Side-chain swaps in a minibinder against a STAS domain-containing protein

The target is a STAS domain-containing protein from Eubacteriales.

Target sequence: MIYTQVLGGNSKVYIKVKGYLNNNEIKTFVNDYRDKIKGIKTSKYNLIIDVDPFDADNFSDIKNVCMMFYKTGYKKIYLIDPNNYIMSNIKLNPIEKKMFLKAVKIVNSDLDIK

Starting binder sequence: GMSVREQLEEIARRFREYARRGSYEELADLFVELFDLQSENPNLSESERRAIDRLFDLFFEEADRIYRAAQQ

Backbone model:
């Protein structure tokens, strides 16, 4: 499961990832995400990606989702990945890894986000 | 200061140079500059938006090219 919540009162877009992600769920998520962010000024919003344990059919689709997030134009991107599922499963070459680590702030919980 | 268009032209020029040299440290720093330019300028024109999107695509194409070359 992967889903989007727009929390306008806190200027946050919240993404939750958990369980099993097949290609249909990723496609549904992308369509829903794009619909939900159409009406907001994304440069005023932080993106919060909250990751519980999960599996996916194809982790290369996660790279494409990351590209979509970069292009959305958020103020900041935070990753809550305390079990290191994203970093352990997404294979990044040296350039991709450095770009990711410079653009995304990895935190342990929502409480670390101001 | 520099306009968004001037900043994009400078980023594109530096991208071509760093990609030619294979300098991934400089490419990654430049990627952050592009990310910040986008977030600091909420009222981009359509042509500026398209130019930024194209540059993001080029960054990932170059990263993929370097990775594929290293696997050969």
């Amino acid at each position: 499961m992967i889903y989007t919540q727009v929390l306008g009162g806190n200027s946050k877009v919240y993404i939750k990832v958990k369980g099993y992600l097949n290609n249909n769920e990723i496609k549904t998520f992308v369509n829903d995400y794009r619909d939900k962010i159409k009406g907001i000024k994304t440069s005023k919003y932080n993106l919060i990606i909250d990751v519980d344990p999960f599996d996916a059919d194809n982790f290369s689709d996660i790279k494409n989702v990351c590209m979509m997030f970069y292009k959305t134009g958020y103020k900041k991107i935070y990753l809550i990945d305390p079990n290191n599922y994203i970093m352990s499963n997404i294979k990044l070459n040296p350039i991709e890894k450095k770009m990711f680590l410079k653009a995304v702030k990895i935190v342990n919980s929502d409480l670390d986000i101001k | 200061g520099m306009s968004v268009r001037e900043q994009l032209e400078e980023i594109a020029r530096r991208f071509r140079e760093y990609a030619r040299r294979g300098s991934y440290e400089e490419l990654a720093d430049l990627f952050v500059e592009l990310f910040d330019l986008q977030s600091e300028n909420p009222n981009l024109s359509e042509s500026e938006r398209r130019a930024i999107d194209r540059l993001f695509d080029l960054f990932f194409e170059e990263a993929d090219r370097i990775y594929r070359a290293a696997q050969q």

Every structure and binding outcome here is predicted by a computer model, not measured.

1. We begin with E25D. The binder's Glu25, in helix 2, lies against the target's Lys98 and forms a salt bridge with it. With the swap, predicted affinity is higher, and this variant becomes the running best. Asp25 keeps both the packing and the salt bridge, so the contacts alone don't explain the gain. Possibly the shorter side chain gives up less freedom of movement when it pairs with the lysine.

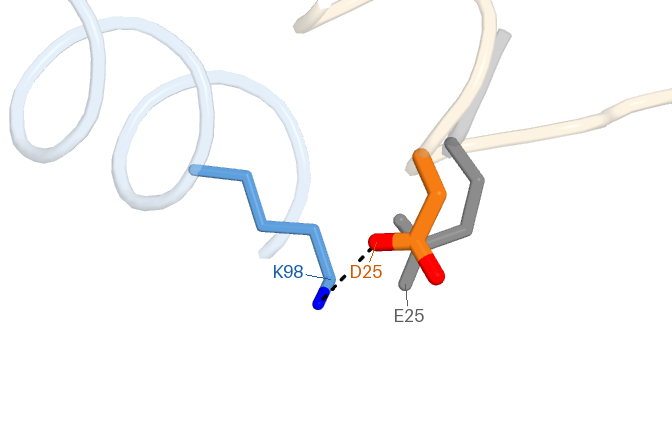
E25D beside the target's Lys98, with the old side chain in gray, the new one in orange and the target residue in blue. Throughout, dashed lines are the polar contacts of just the one model drawn; the description keeps to bonds found in a majority of the models.

2. Over in helix 3, F59L replaces a phenylalanine that rests on the target's Met99. The modelled interaction gets weaker, so Phe59 stays. Leu59 hardly reaches the methionine. The binder's Ala28 also loses touch with it, although Ala63 picks it up, and the binder's Asp64 ends up near the like-charged target Glu96. Leucine is still hydrophobic, which suggests that the reach or flat face of the ring matters here.

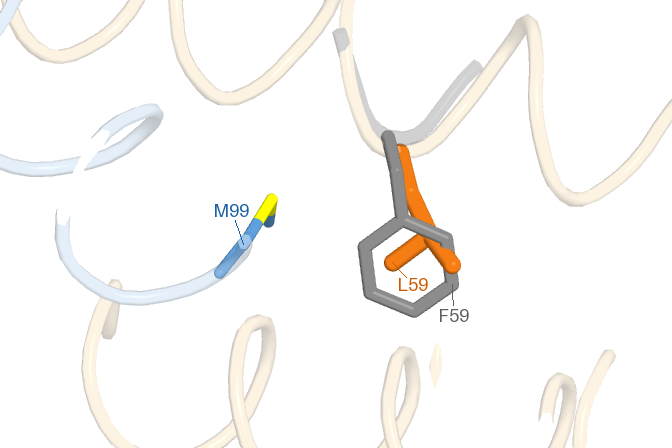
The F59L swap and the target's Met99.

3. Now consider Y24R. In the running best, Tyr24 of helix 2 lies across the target's Pro94, Ile95 and Lys98. This variant comes out far behind in the prediction and is dropped. Arg24 holds on to Ile95 alone. A likely reason is that the ring suits the proline and the hydrocarbon part of the lysine, whereas arginine brings a positive charge toward a target residue that is already positive.

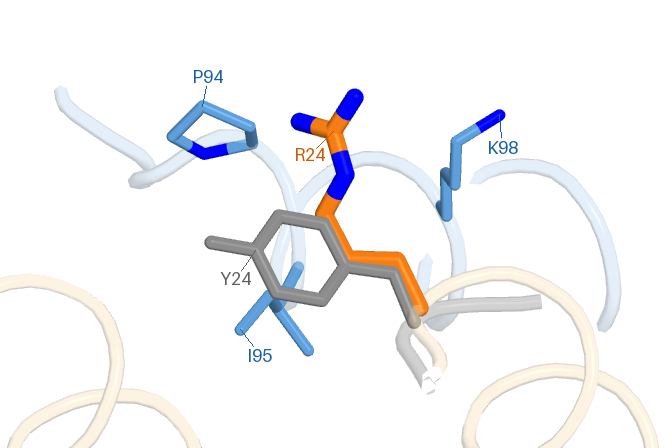
Y24R with target residues Pro94, Ile95 and Lys98.

4. F31Y adds a hydroxyl to a helix 2 ring that sits among the target's Tyr70, Met99 and Ala103. By the model, the variant is much less likely to bind, and we keep Phe31. The binder can't be placed reliably, so there are no new contacts to inspect. Perhaps this largely nonpolar spot has neither room nor a hydrogen-bond partner for the hydroxyl.

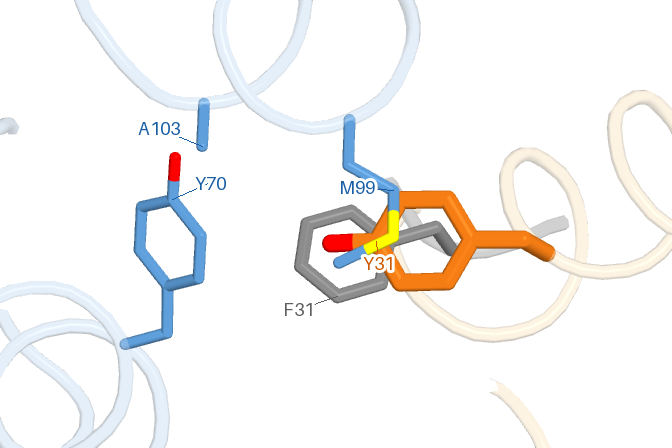
F31Y, shown with the target's Tyr70, Met99 and Ala103.

5. Farther along helix 2, Q38N shortens an amide side chain by one carbon. The binder's Gln38 hydrogen-bonds to the backbone of the target's Tyr70 and leans on Lys71 and Gly73. The variant outperforms the running best in silico and takes its place. Asn38 bonds to the backbone of both Tyr70 and Lys71. Elsewhere, the binder's Phe35, Pro42 and Phe56 gain contact with the target's Tyr70, Ser43 and Met67, respectively. The shorter amide seems to fit this backbone better and may let the surfaces settle closer.

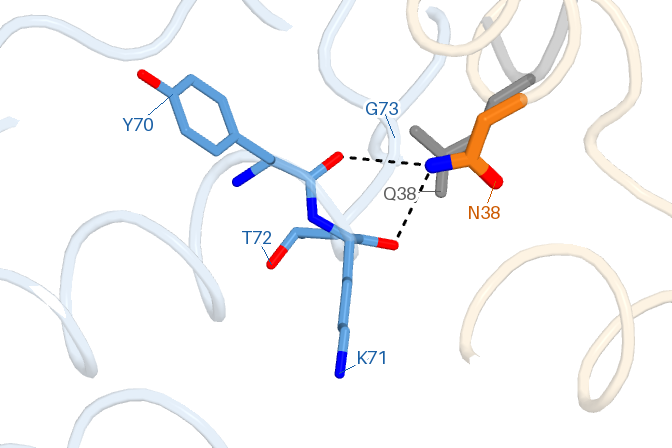
Q38N alongside the target's Tyr70, Lys71, Thr72 and Gly73.

6. Next is A63Y, in helix 3. The binder's Ala63 touches the target's Ile95 and makes a backbone hydrogen bond to Asn93. Predicted affinity is much lower, so the alanine remains. Tyr63 reaches the target's Ile95, Glu96 and Met99, but the hydrogen bond is gone, and the binder's Tyr24, Ala28 and Phe31 all lose some packing. The large ring probably props the interface open, making its own contacts at the expense of helix 2.

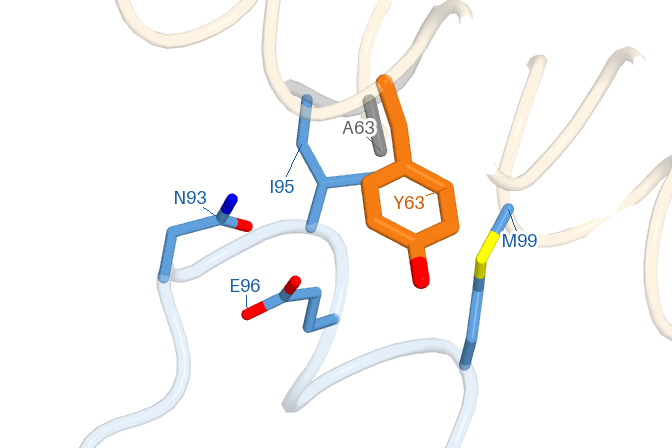
A63Y with the target's Asn93, Ile95, Glu96 and Met99.

7. This variant combines Y24M, D64G and Y67R. The binder's Tyr24 covers the target's Pro94, Ile95 and Lys98, while in helix 3 Asp64 grazes the target's Asn93 and Tyr67 lies on Asn93 and Pro94. Together the swaps underperform by a wide margin in silico, and none is kept. Met24 misses Lys98, Arg67 misses Pro94, and Gly64 still only grazes Asn93. The binder's Ala63 also loses its hydrogen bond, and Ile66 comes away from the target's Ile95. Lost aromatic packing and a helix-loosening glycine could both contribute, but we can't separate them.

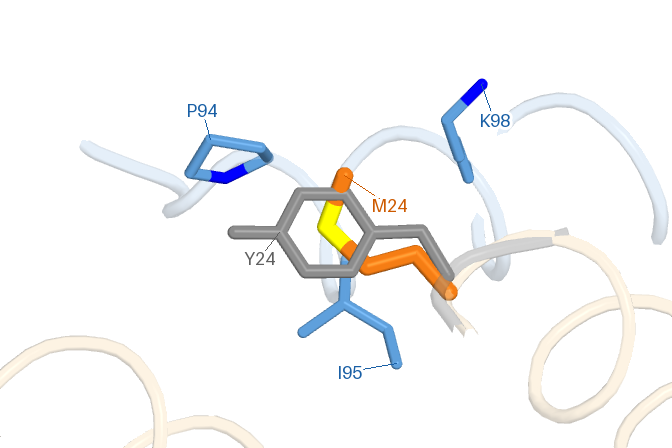
The Y24M swap with the target's Pro94, Ile95 and Lys98.

8. A70R sits near the end of helix 3, where the binder's Ala70 has no lasting contact with the target. The prediction is essentially unchanged, and the running best keeps its alanine. Arg70 finds no steady partner either, so this position probably lies outside the interface.

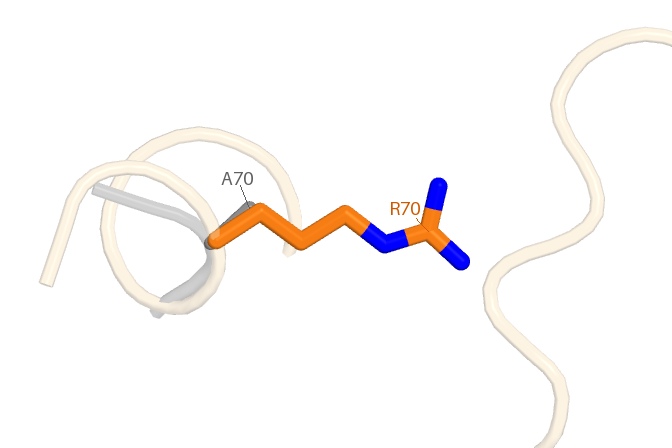
A70R, with no target residue near enough to draw.

9. Y24T, L27I and V32G all fall in helix 2. Tyr24 again starts against the target's Pro94, Ile95 and Lys98, Leu27 just brushes the target's Ile95, and Val32 rests on its Lys102. This variant comes out ahead in the prediction, and all three swaps enter the running best. Thr24 stays on Ile95 and hydrogen-bonds to Lys98, while Ile27 and Gly32 only skim the target's Met99 and Lys102, respectively. The binder's Phe35 gains the target's Ala103, although Ala63 loses its backbone hydrogen bond and Asp64 nears the target's Glu96. No single swap can claim the credit. Still, threonine keeps hold of Lys98 where arginine and methionine let go, which may be part of the explanation.

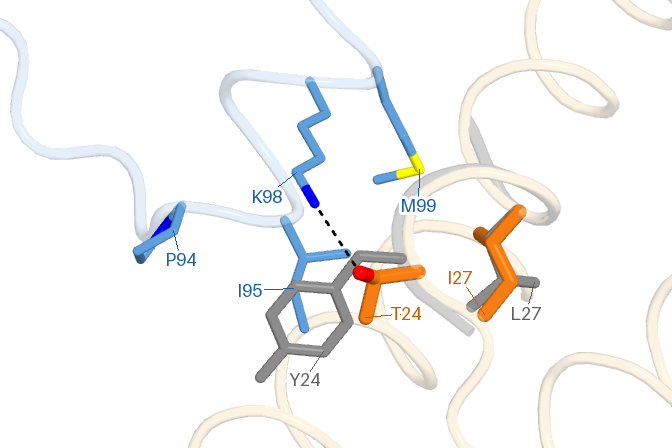
Y24T and L27I with the target's Pro94, Ile95, Lys98 and Met99.

10. Back in helix 3, F60S puts a small polar residue in place of a ring that touches the target's Met67, Tyr70, Glu96 and Met99. Predicted affinity stays about level, and Phe60 is retained. Ser60 makes only glancing contact with Met67 and Met99. The contacts don't explain why so much packing can go at so little cost, a reminder that a well-connected residue isn't necessarily an essential one.

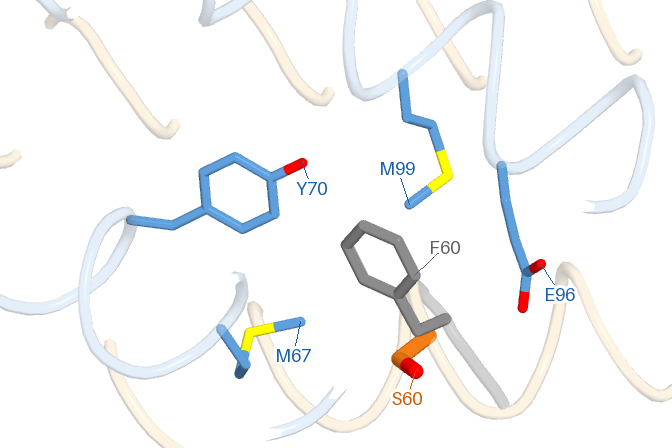
F60S, drawn with the target's Met67, Tyr70, Glu96 and Met99.

11. Now take D25S, F31W and F56M together. Asp25 pairs with the target's Lys98, Phe31 sits on its Tyr70 and Met99, and Phe56, in helix 3, meets its Met67, Tyr70 and Lys71. The modelled interaction gets weaker, so the running best stands. Ser25 trades the salt bridge for hydrogen bonding to Lys98, Trp31 keeps the same partners, and Met56 loses Met67. The binder's Asp29 and Asp36 gain salt bridges, but its Thr24 lets go of the target and its Ala28 leaves Met99. The bulkier tryptophan might be shifting helix 2, though any of the swaps could be responsible.

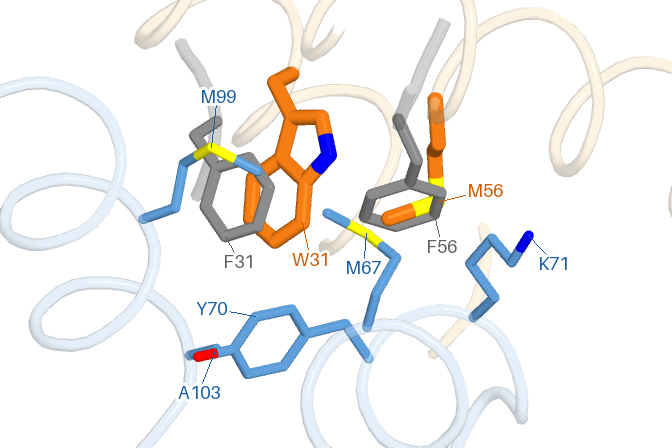
F31W and F56M with the target's Met67, Tyr70, Lys71, Met99 and Ala103.

12. F35P, F56I and F59M exchange three of the binder's phenylalanines. Phe35, in helix 2, contacts the target's Tyr70, Ile77 and Ala103; Phe56 meets Met67, Tyr70 and Lys71; and Phe59 covers Met99. By the model, this variant is less likely to bind, and it is set aside. Pro35 retains only Tyr70, Ile56 keeps its partners, and Met59 scarcely reaches Met99. Some contacts appear elsewhere, but the binder's Asn38 loses its hydrogen bonds to the target backbone. Proline may distort the helix a turn before that asparagine, although its effect isn't isolated here.

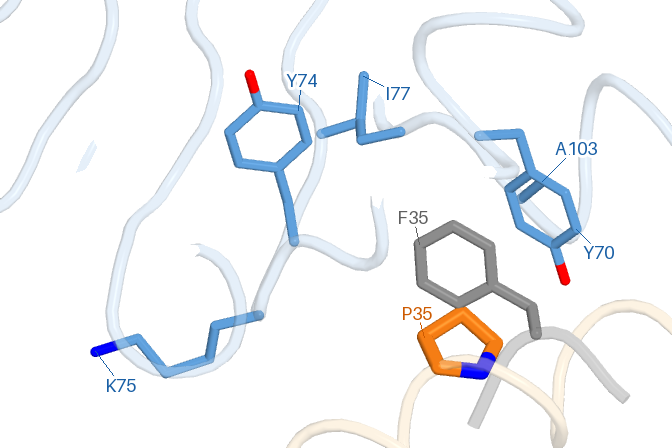
F35P with the target's Tyr70, Tyr74, Lys75, Ile77 and Ala103.

13. F59D changes only the helix 3 ring that lies on the target's Met99. Here predicted affinity is far lower, and Phe59 stays. Asp59 still touches the methionine, but the binder's Asn38 and Arg49 lose hydrogen bonds to the backbone of the target's Tyr70 and Lys71, respectively. Holding a charge against a nonpolar side chain probably carries a steep cost in lost hydration, which would explain why aspartate fares worse than leucine in the prediction.

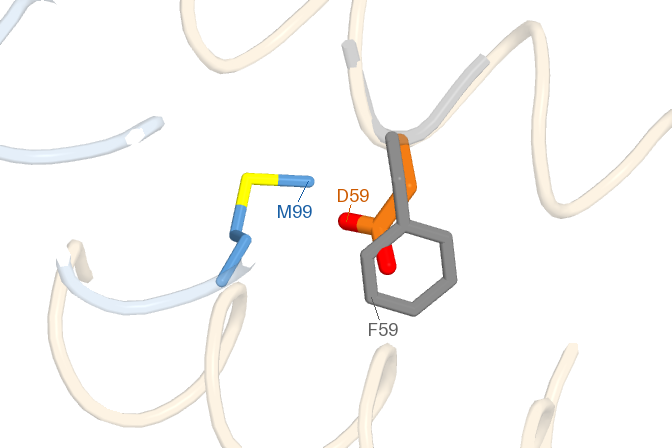
F59D next to the target's Met99.

14. Another variant joins D25W, F31M and Y67Q. The binder's Asp25 forms the salt bridge to the target's Lys98, Phe31 lies against the target's Tyr70 and Met99, and Tyr67 against its Asn93 and Pro94. The combination falls far behind in the prediction and isn't carried forward. The model settles on no trustworthy arrangement of the complex. Removing a charge pair and two interface rings at once is a plausible cause, but we can't say which change matters most.

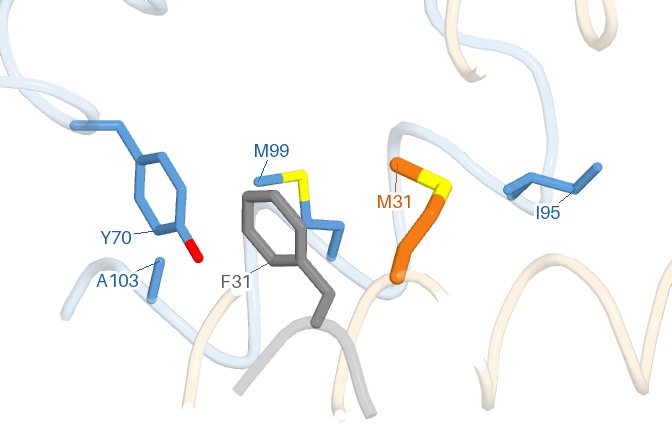
The F31M swap with the target's Tyr70, Ile95, Met99 and Ala103.

15. R49K exchanges one positive residue for another in helix 3, where Arg49 hydrogen-bonds to the backbone of the target's Lys71. The variant and the running best are roughly tied in silico, so arginine stays. Lys49 makes the same bond, while the binder's Pro42 slips off the target's Ser43. Either long hydrogen-bond donor seems able to serve here.

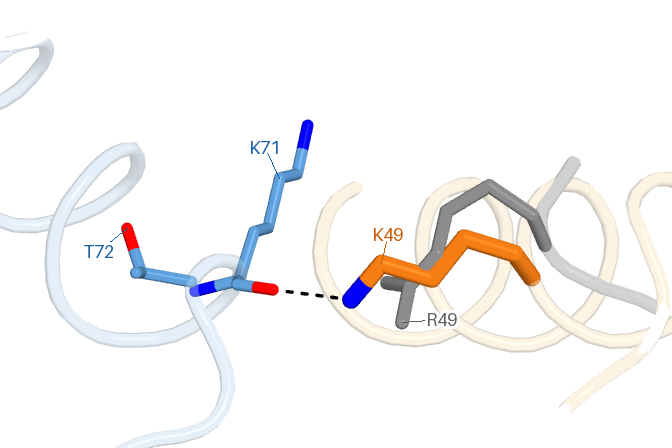
R49K beside the target's Lys71 and Thr72.

16. With A28W we return to helix 2, where the alanine sits among the target's Lys98, Met99 and Lys102. The modelled interaction gets much weaker, and Ala28 is kept. Trp28 touches the target's Ile95, Lys98 and Met99, but Lys98 loses both its hydrogen bond to the binder's Thr24 and its salt bridge to Asp25. The binder's Phe60 also leaves the target's Glu96. Most likely the indole crowds a space suited to a methyl group and pushes the polar partners apart.

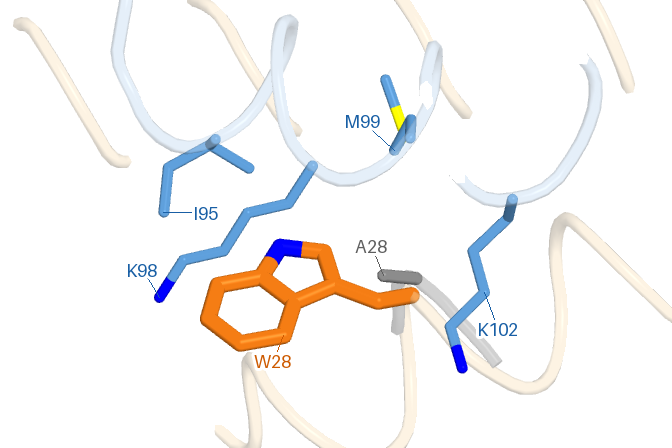
A28W with the target's Ile95, Lys98, Met99 and Lys102.

The best design overall is variant 9, which carries Y24T, E25D, L27I, V32G and Q38N. Its predicted affinity is far higher than that of the starting binder, and its interface is modelled with confidence.

Final binder sequence: GMSVREQLEEIARRFREYARRGSTDEIADLFGELFDLNSENPNLSESERRAIDRLFDLFFEEADRIYRAAQQ

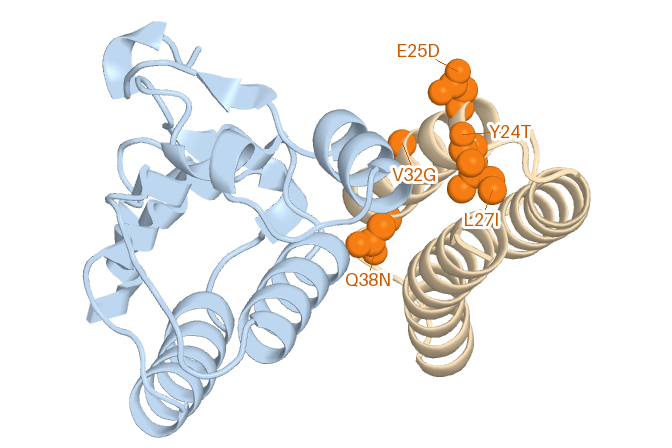
The final complex, with the target in pale blue, the binder in pale orange and the side chains that differ from the start as orange spheres.

So what does this target want from a binder? The predictions favor a hydrophobic face, built from helices 2 and 3, over the target's Tyr70 and Met99. Phenylalanine has the clearest support at binder positions 31 and 59. Phe35, Phe56 and Tyr67 extend the packing, though they are tested only in combinations, and position 60 tolerates serine. At positions 28 and 63, the model prefers alanine, apparently because it lets the helices lie close to the target.

Around that face, the predictions favor short polar side chains: Asp25 paired with the target's Lys98, and Asn38 bonded to the backbone of its Tyr70 and Lys71. The binder's Thr24, which arrives together with Ile27 and Gly32, also engages Lys98, and either arginine or lysine serves at position 49. By the model, the things to avoid are large rings at 28 or 63, an added hydroxyl at 31, a smaller or charged residue at 59, arginine at 24 and, more tentatively, proline within helix 2.